# Side-chain changes in an antibody Fv against protein arsC

Target, protein arsC: MSEKPSVLFVCVHNAGRSQMAAAWLAHLAGDRIEVRSAGSAPADQVNPAAVMAMREAGIDITAETPKVLTIDAVKASDVCITMGCGDTCPVFPGKRYIDWPLEDPSGRDIEAVRPIRDEIKKLVENLIEEIAPTNPKRTV

Starting Fv: VH: QVQLVQSGAEVKKPGASVKVSCKASGYTSLFDEVHWVRQAPGQGLEWMGYIFPGNGKAKYNEKFKGKATMTSDTSASTAYMELSSLRSDDTAVYYCARDTFRDSSRLYWGQGTTVTVSS VL: DIVMTQSPSTLSASVGDRVTITCKASQSVFGILAWYQQKPGKAPKLLISDATTLQSGVPSRFSGSGSGTEFTLTISSLQPDDFATYFCQQHGPSRWTFGQGTKLEIK

Predicted structure:
Amino acid sequence: MSEKPSVLFVCVHNAGRSQMAAAWLAHLAGDRIEVRSAGSAPADQVNPAAVMAMREAGIDITAETPKVLTIDAVKASDVCITMGCGDTCPVFPGKRYIDWPLEDPSGRDIEAVRPIRDEIKKLVENLIEEIAPTNPKRTV
Amino acid sequence: QVQLVQSGAEVKKPGASVKVSCKASGYTSLFDEVHWVRQAPGQGLEWMGYIFPGNGKAKYNEKFKGKATMTSDTSASTAYMELSSLRSDDTAVYYCARDTFRDSSRLYWGQGTTVTVSS
Amino acid sequence: DIVMTQSPSTLSASVGDRVTITCKASQSVFGILAWYQQKPGKAPKLLISDATTLQSGVPSRFSGSGSGTEFTLTISSLQPDDFATYFCQQHGPSRWTFGQGTKLEIK
């Protein structure tokens, strides 16, 4: 739709899944996709296990702060993705909504978070190919 | 644009299992959600859960955990829902419904599969 | 769970009447509400998504309104083909819930 697609990732606390997803998308898509994340009841800080898991992948999210979900953030985004957390995202015409069923990393150690991080990477890679492919489709 | 065709009616005895299929034709995405909804005779619509083809994971209504198993085969564009340990109160029409990623305002429904459980 | 409550449960009306069916949610569903028509032996037919978006092929006499917790389906001039059961549905990304249905009968 827009020349630069925009994606909003949502989970309850904006401390684990949505932070890792936003970080993966920003890292893998660069300036081709605008990315946001938010939570309905944001935590005080990003989940330390998620910080460590993303650092292992060479991505630093220590400057991120969990943010409250706002209607303006949803309106500004083309795609709204909930991370299996049960929250409801405000719905506006012309926007795409999806729920990614992912395990909750809250309270889990790094060993439990790593597979969640890696699953999110694969979903984000597939998302990029769907909404902003680097190689436009060829005829035939 | 998407058409969903479900497998045919099934008559089963108590204790058996049944697997209902839902084949999509037309354009689909890995980010579609395939939901399952049941309607017992004379009753309303009851959401059972969904399968997400993007990672093969399902999310279930608590009432159906342990009763229903949802899977997908993306290469065949087909979703499956299996019911185990059938009882007479599992008699119902079972629908698949696809919530498409590319048009989130558009929901597509299969024709329904009648499952009858009787001795 | 979000409980969807429809009223009335049964509605008797004549061809040409304006009818209104309401759906209340136990908590805000914002605008993620759909309306369906269902006839005996058939799958539900989607009429309206996102509270107000009329689906292609659905007659313009059908309209939806509302937001938050209260939603309305209106049929401006009832036709013979409109006698059916109508359901509302919350279709948010985490789970779906349906209203109990409203049977629209010929008077």

All structures and shifts in binding described here were computed, and none was checked by experiment.

## The heavy-chain contacts of CDR-H1 and CDR-H2

For binding to the target, H:F52L was predicted to be strongly beneficial. (H: and L: mark the heavy and light chains, each numbered sequentially; unprefixed residues are the target's.) In CDR-H2, H:Phe52 had rested against Ile98, Trp100, Pro101 and Leu123, and leucine kept only Trp100 and Pro101. Its neighbours gained, however: H:Tyr50 added packing and a backbone hydrogen bond with Asp99, and H:Asn55 reached Leu123. The smaller hydrophobic side chain probably let the loop settle closer. This mutant became the parent, the design on which further changes were made.

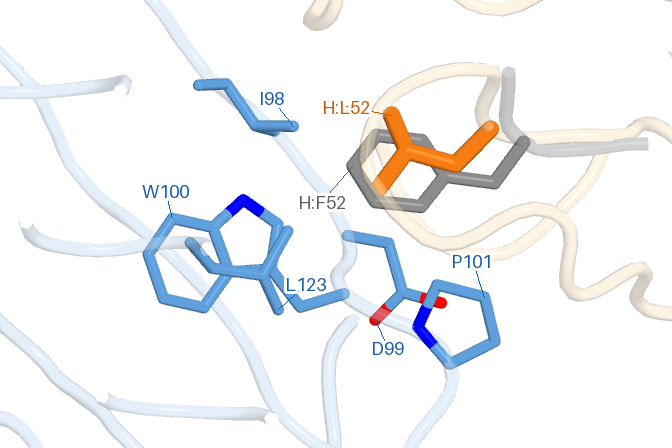
H:F52L near Ile98, Trp100, Pro101 and Leu123, with the old side chain gray, the new one orange and target residues blue. Each close-up shows one of several predicted models, with close polar atoms joined by dashes; the description keeps to bonds found in a majority of the models.

Under H:N55Q, predicted affinity fell sharply. H:Asn55, further along the same loop, had hydrogen-bonded to Glu119 and the backbone of Pro101 while leaning on Glu119 and Leu123. The mutant could not be placed reliably on the target. Since glutamine retains the amide, its extra methylene presumably carried that group past its partners, and asparagine stayed.

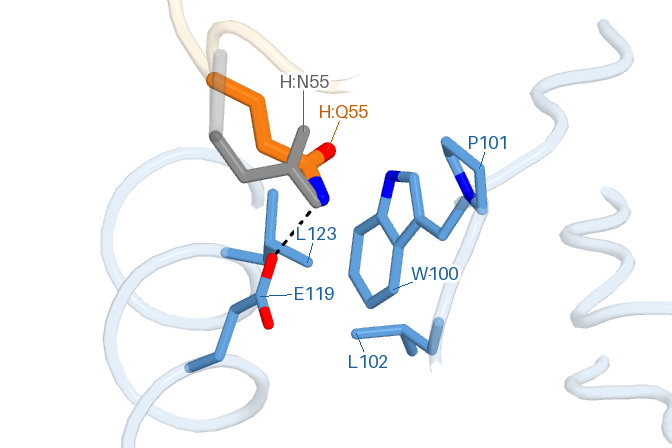
H:N55Q beside Pro101, Glu119 and Leu123.

Incorporating H:E33Y was expected to reduce affinity greatly. In CDR-H1, H:Glu33 had made a hydrogen bond to the backbone of Asp99, on a target strand. With tyrosine, no dependable binding mode emerged. A bulky, rigid ring may have been unable to fit where a slender side chain met the main chain, and the change was dropped.

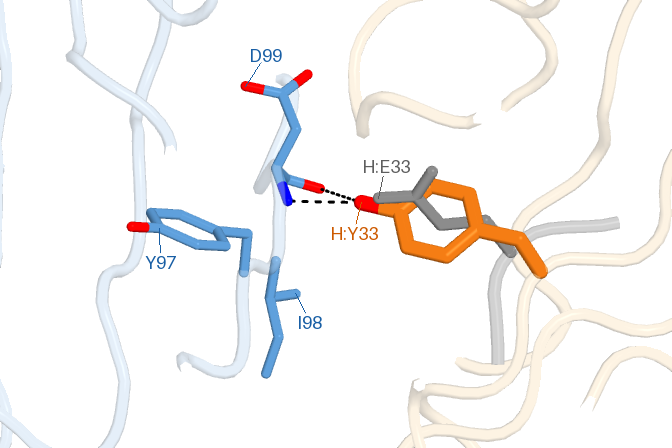
H:E33Y next to Tyr97, Ile98 and Asp99.

With H:F31H, the modelled interface was far worse than the parent's. H:Phe31 of CDR-H1 had lain between the strand residues Ile98 and Trp100 and the helix residues Leu123, Asn126, Leu127 and Glu130. Histidine added a hydrogen bond to the backbone of Leu127 but lost Leu123 and Glu130. That bond apparently could not pay for putting a smaller, polar ring in a largely hydrophobic groove, so phenylalanine remained.

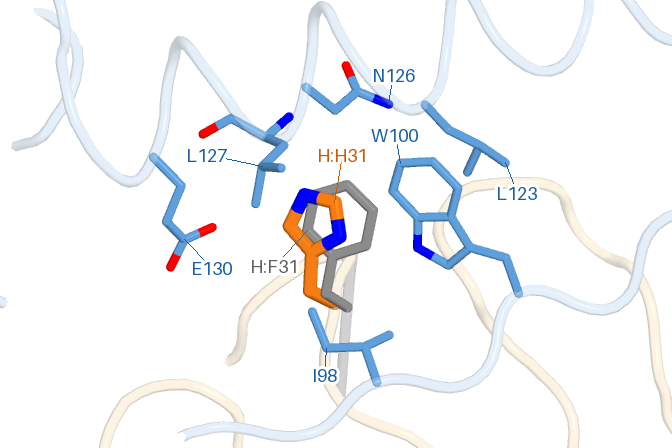
H:F31H among Ile98, Trp100, Leu123, Asn126, Leu127 and Glu130.

## The light chain and CDR-H3

Grafting L:P93L onto the parent severely loosened its predicted grip. L:Pro93, in CDR-L3, had sat against Gly86, Val91 and Tyr97, whereas the mutant's position on the target was uncertain. Proline is compact and restrains the backbone, so leucine may have disturbed the loop's shape, crowded the surface, or both. Proline was kept.

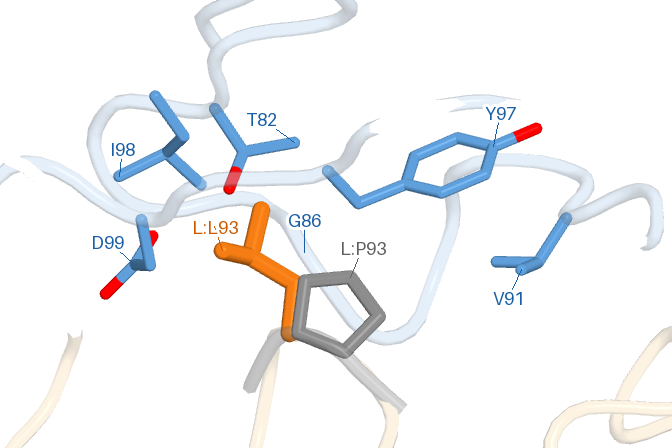
L:P93L, laid onto the parent's pose, near Gly86, Val91 and Tyr97.

Benchmarked against the parent, the H:F101Y mutant ranked far lower for predicted binding. H:Phe101 of CDR-H3 had nestled among Val79, Arg96, Ile98 and Ile131. Tyrosine held on to Arg96 and Ile98 and hydrogen-bonded to Glu130, but gave up Val79 and Ile131. Accommodating the hydroxyl seems to have drawn the ring away from these aliphatic partners, and the change was not retained.

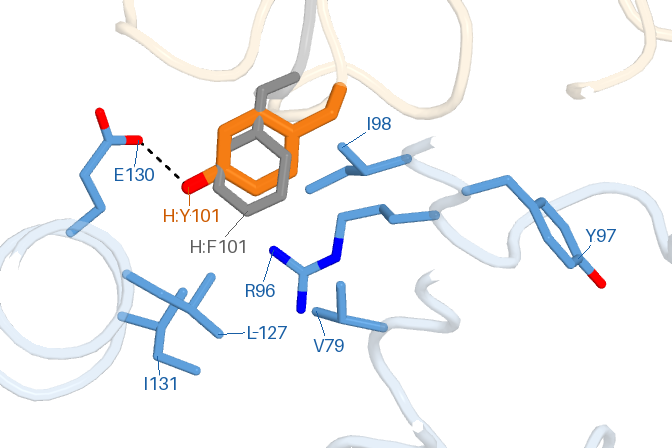
H:F101Y among Val79, Arg96, Ile98, Glu130 and Ile131.

L:D50N was computed to be about neutral for binding. L:Asp50 of CDR-L2 had touched the target's Pro93, while asparagine found no lasting contact. Separately, the antibody's own L:Pro93 lost its contact with Gly86. Neither contact appeared to contribute much, and the parent stood.

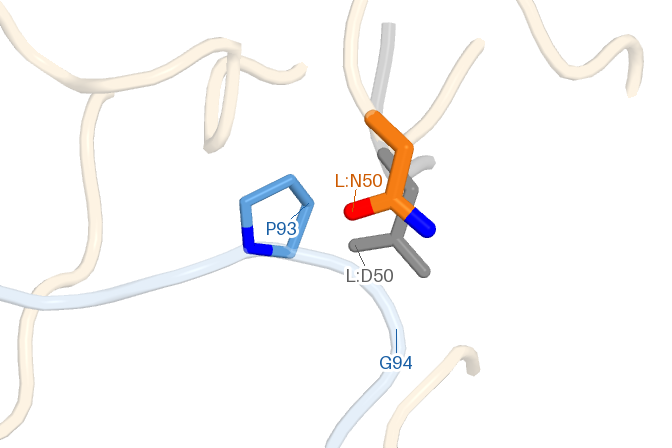
L:D50N near the target's Pro93 and Gly94.

## The target helix and the Asp99 strand

Under H:F31Y, expected affinity dropped steeply. The parent's phenylalanine had filled the groove lined by Ile98, Trp100, Leu123 and Leu127, and the tyrosine mutant yielded no trustworthy complex. Taken with the histidine result, this suggested that the groove tolerated polar atoms poorly, even on an aromatic ring. H:Phe31 again stayed.

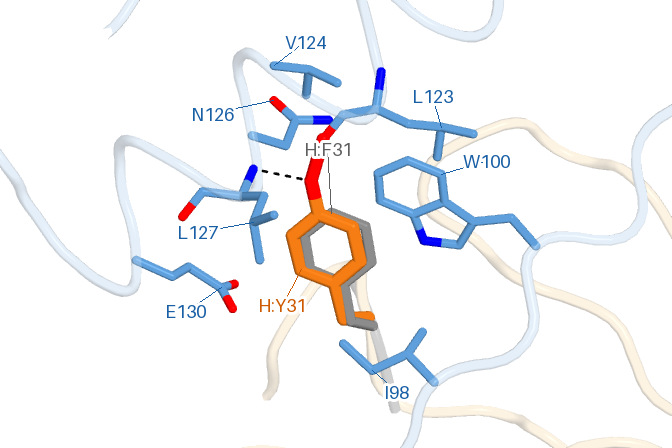
H:F31Y surrounded by Ile98, Trp100, Leu123, Val124 and Leu127.

Introducing H:K59H was predicted to cost a great deal of affinity. H:Lys59, in CDR-H2, had formed a salt bridge with Asp99, and histidine made no persistent contact in its place. Being shorter and mostly uncharged, it probably lacked both the reach and the charge to pair with that carboxylate. Lysine was retained.

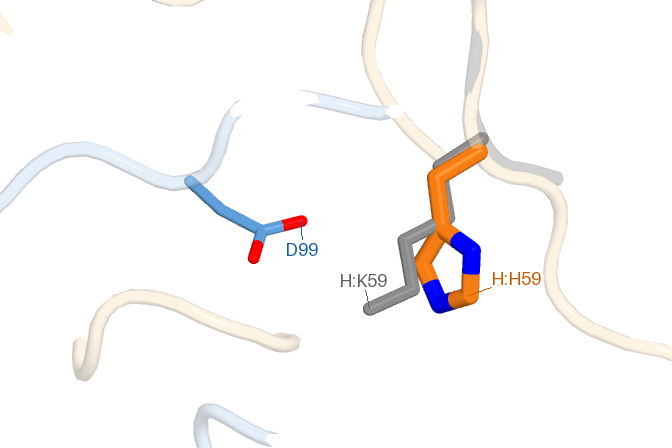
H:K59H opposite Asp99.

The computed interface for H:S29D came out much poorer than the parent's. H:Ser29 of CDR-H1 had hydrogen-bonded to Glu130 on the helix. The mutant had no well-defined bound arrangement, but the likely trouble was that aspartate replaced a hydrogen-bond donor with a negative charge facing another. The change was discarded.

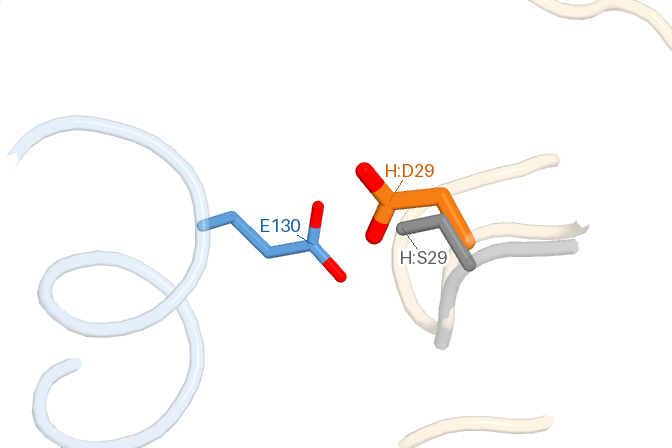
H:S29D, laid onto the parent's pose, beside Glu130.

Adding H:G54A to the parent improved its predicted grip on the target. H:Gly54, in CDR-H2, had only grazed Leu123, and alanine brushed both Leu123 and Asn126. Such light contacts hardly explained the gain, although the methyl group may have filled a little space by the helix or steadied the loop. This mutant, carrying H:F52L+H:G54A, became the parent.

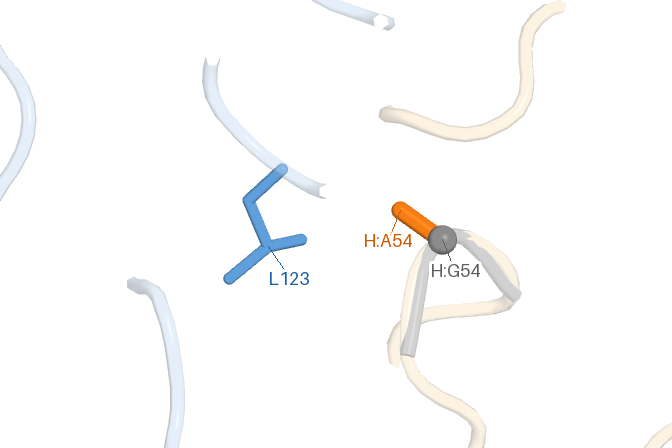
H:G54A next to Leu123.

## Charged side chains of the heavy-chain loops

Set against the new parent, the H:K57R mutant ranked about equally for predicted binding. H:Lys57 of CDR-H2 had lain along Pro101 and Glu119 and formed a salt bridge with the latter. Arginine preserved all of this and added a bridge to Glu103. The extra pairing brought no clear benefit, perhaps because surface charges are already well satisfied by water, and lysine stayed.

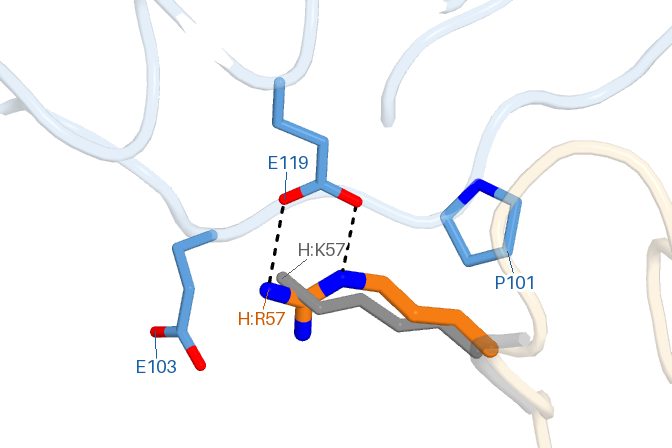
H:K57R with Pro101, Glu103 and Glu119.

For modelled binding, H:D103E was essentially neutral. H:Asp103 in CDR-H3 had made only glancing contact with Arg96, and glutamate engaged nothing consistently. Exchanging one acid for another at so peripheral a position seemed to matter little, and the change was not carried forward.

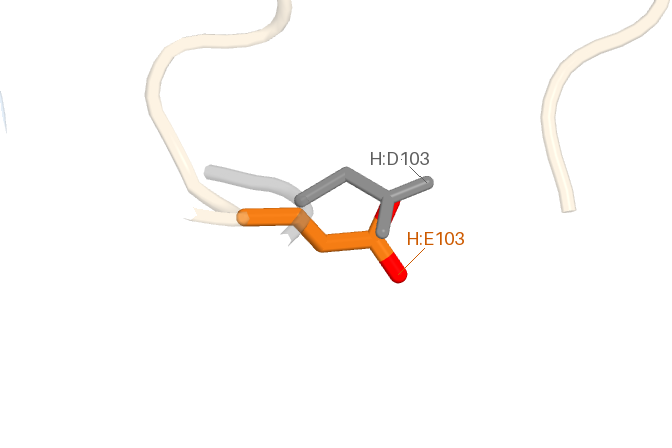
H:D103E, with no target residue near enough to be drawn.

Under H:E33Q, predicted affinity went up. Glutamine made the same hydrogen bond to the backbone of Asp99 as H:Glu33 had, so the contacts alone did not account for the difference. Most plausibly, the amide removed a negative charge close to acidic Asp99 while keeping the slim shape that tyrosine had lacked. The parent now became H:F52L+H:G54A+H:E33Q.

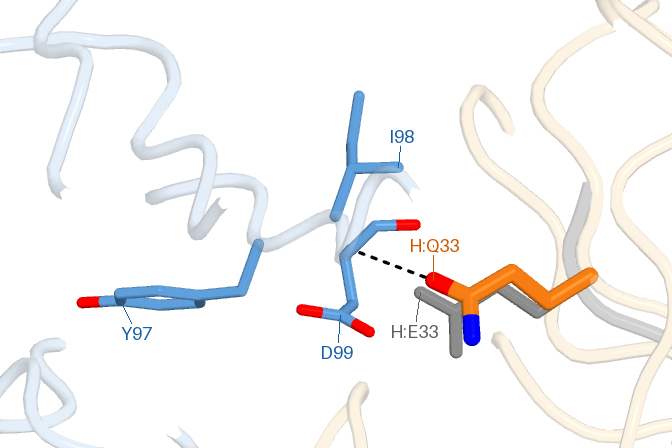
H:E33Q alongside Tyr97, Ile98 and Asp99.

## Around Pro101 and Val91

Incorporating H:L52D was computed to weaken affinity drastically. H:Leu52 had covered Trp100 and Pro101, and with aspartate the Fv found no convincing seat on the target. Smaller size was evidently not enough at this position: a carboxylate would have to shed water against nonpolar rings with little in return. Leucine was kept.

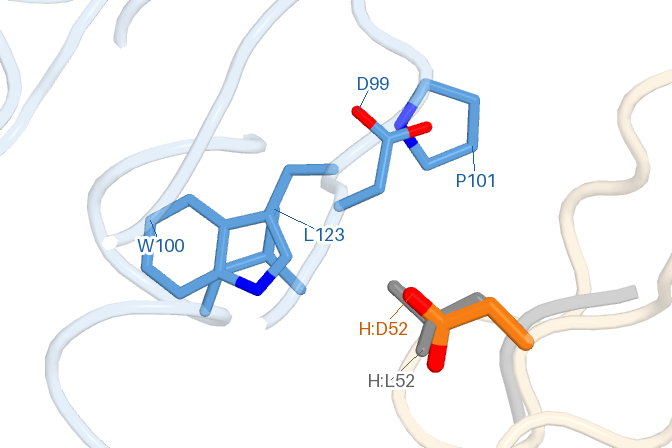
H:L52D facing Trp100, Pro101 and Leu123.

Grafting L:G92N onto the parent left its predicted grip about the same. L:Gly92 in CDR-L3 had had no regular partner on the target, and asparagine merely skimmed Cys89 and Val91. There appeared to be room for a side chain here but little reward for this one, so glycine remained.

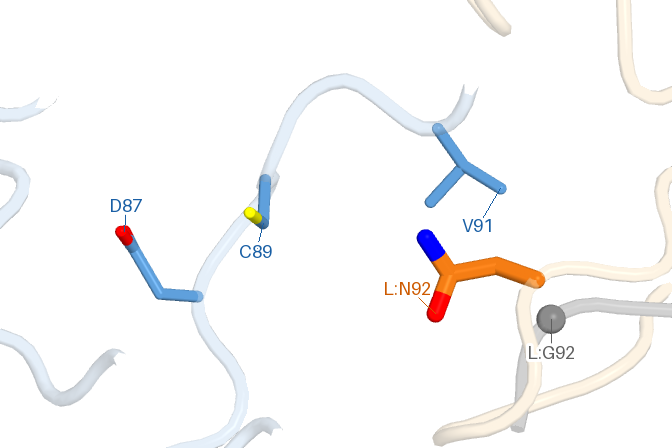
L:G92N near Asp87, Cys89 and Val91.

Compared with the parent, the H:Y50F mutant ranked roughly level for predicted binding. H:Tyr50 of CDR-H2 had hydrogen-bonded to both the side chain and the backbone of Asp99 while resting on Asp99 and Pro101. Phenylalanine kept the packing and lost the bonds, and elsewhere H:Tyr27 gained a hydrogen bond to Glu130. Either the ring supplied most of this residue's contribution or the new bond offset the loss. Tyrosine stayed.

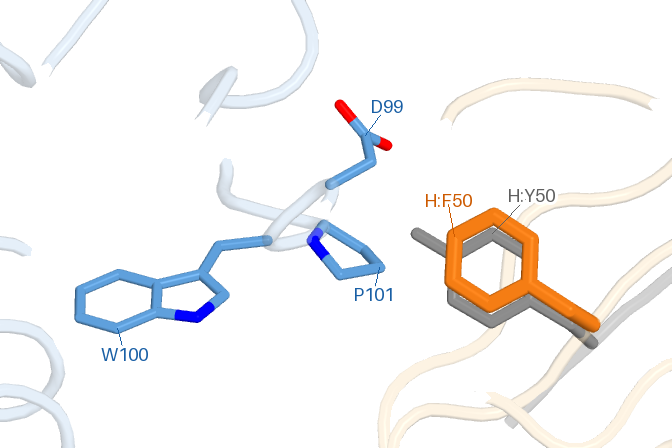
H:Y50F against Asp99, Trp100 and Pro101.

## The interface as a whole

The best design carried H:E33Q+H:F52L+H:G54A and ranked far above the starting Fv for predicted binding, with a confidently modelled interface.

Final Fv: VH: QVQLVQSGAEVKKPGASVKVSCKASGYTSLFDQVHWVRQAPGQGLEWMGYILPANGKAKYNEKFKGKATMTSDTSASTAYMELSSLRSDDTAVYYCARDTFRDSSRLYWGQGTTVTVSS VL: DIVMTQSPSTLSASVGDRVTITCKASQSVFGILAWYQQKPGKAPKLLISDATTLQSGVPSRFSGSGSGTEFTLTISSLQPDDFATYFCQQHGPSRWTFGQGTKLEIK

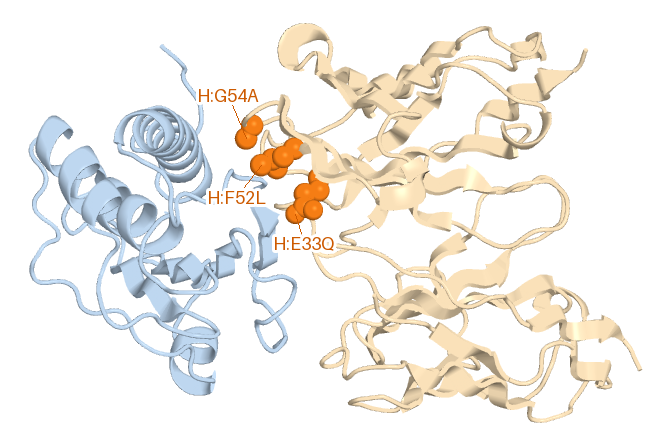
The final complex, with the target pale blue, the Fv pale orange and the side chains that differ from the start as orange spheres.

The predictions favored a binder whose heavy chain laid nonpolar side chains over the target's strand from Arg96 to Trp100 and the adjoining helix. That meant phenylalanine at H:31 and H:101, and leucine at H:52, which outranked both a larger ring and a small acid. Nearby, alanine was preferred to glycine at H:54, and either tyrosine or phenylalanine served at H:50.

Around this core, they favored polar groups suited to an acidic surface: H:Ser29 at Glu130, the short amide of H:Asn55 at Pro101 and Glu119, neutral H:Gln33 at the Asp99 backbone, and H:Lys59 at its carboxylate. Lysine or arginine at H:57 paired with Glu119, and H:Arg102, never varied, bridged to Glu130. In the light chain, L:Pro93 was worth preserving, while the changes at L:50 and L:92 made little difference.

The changes to avoid, by these predictions, were polar groups in the hydrophobic core, acids facing Asp99 or Glu130, loss of the salt bridge to Asp99, and extra length or bulk where a side chain already met the target's backbone. A new hydrogen bond was no bargain when it came at the cost of nonpolar packing.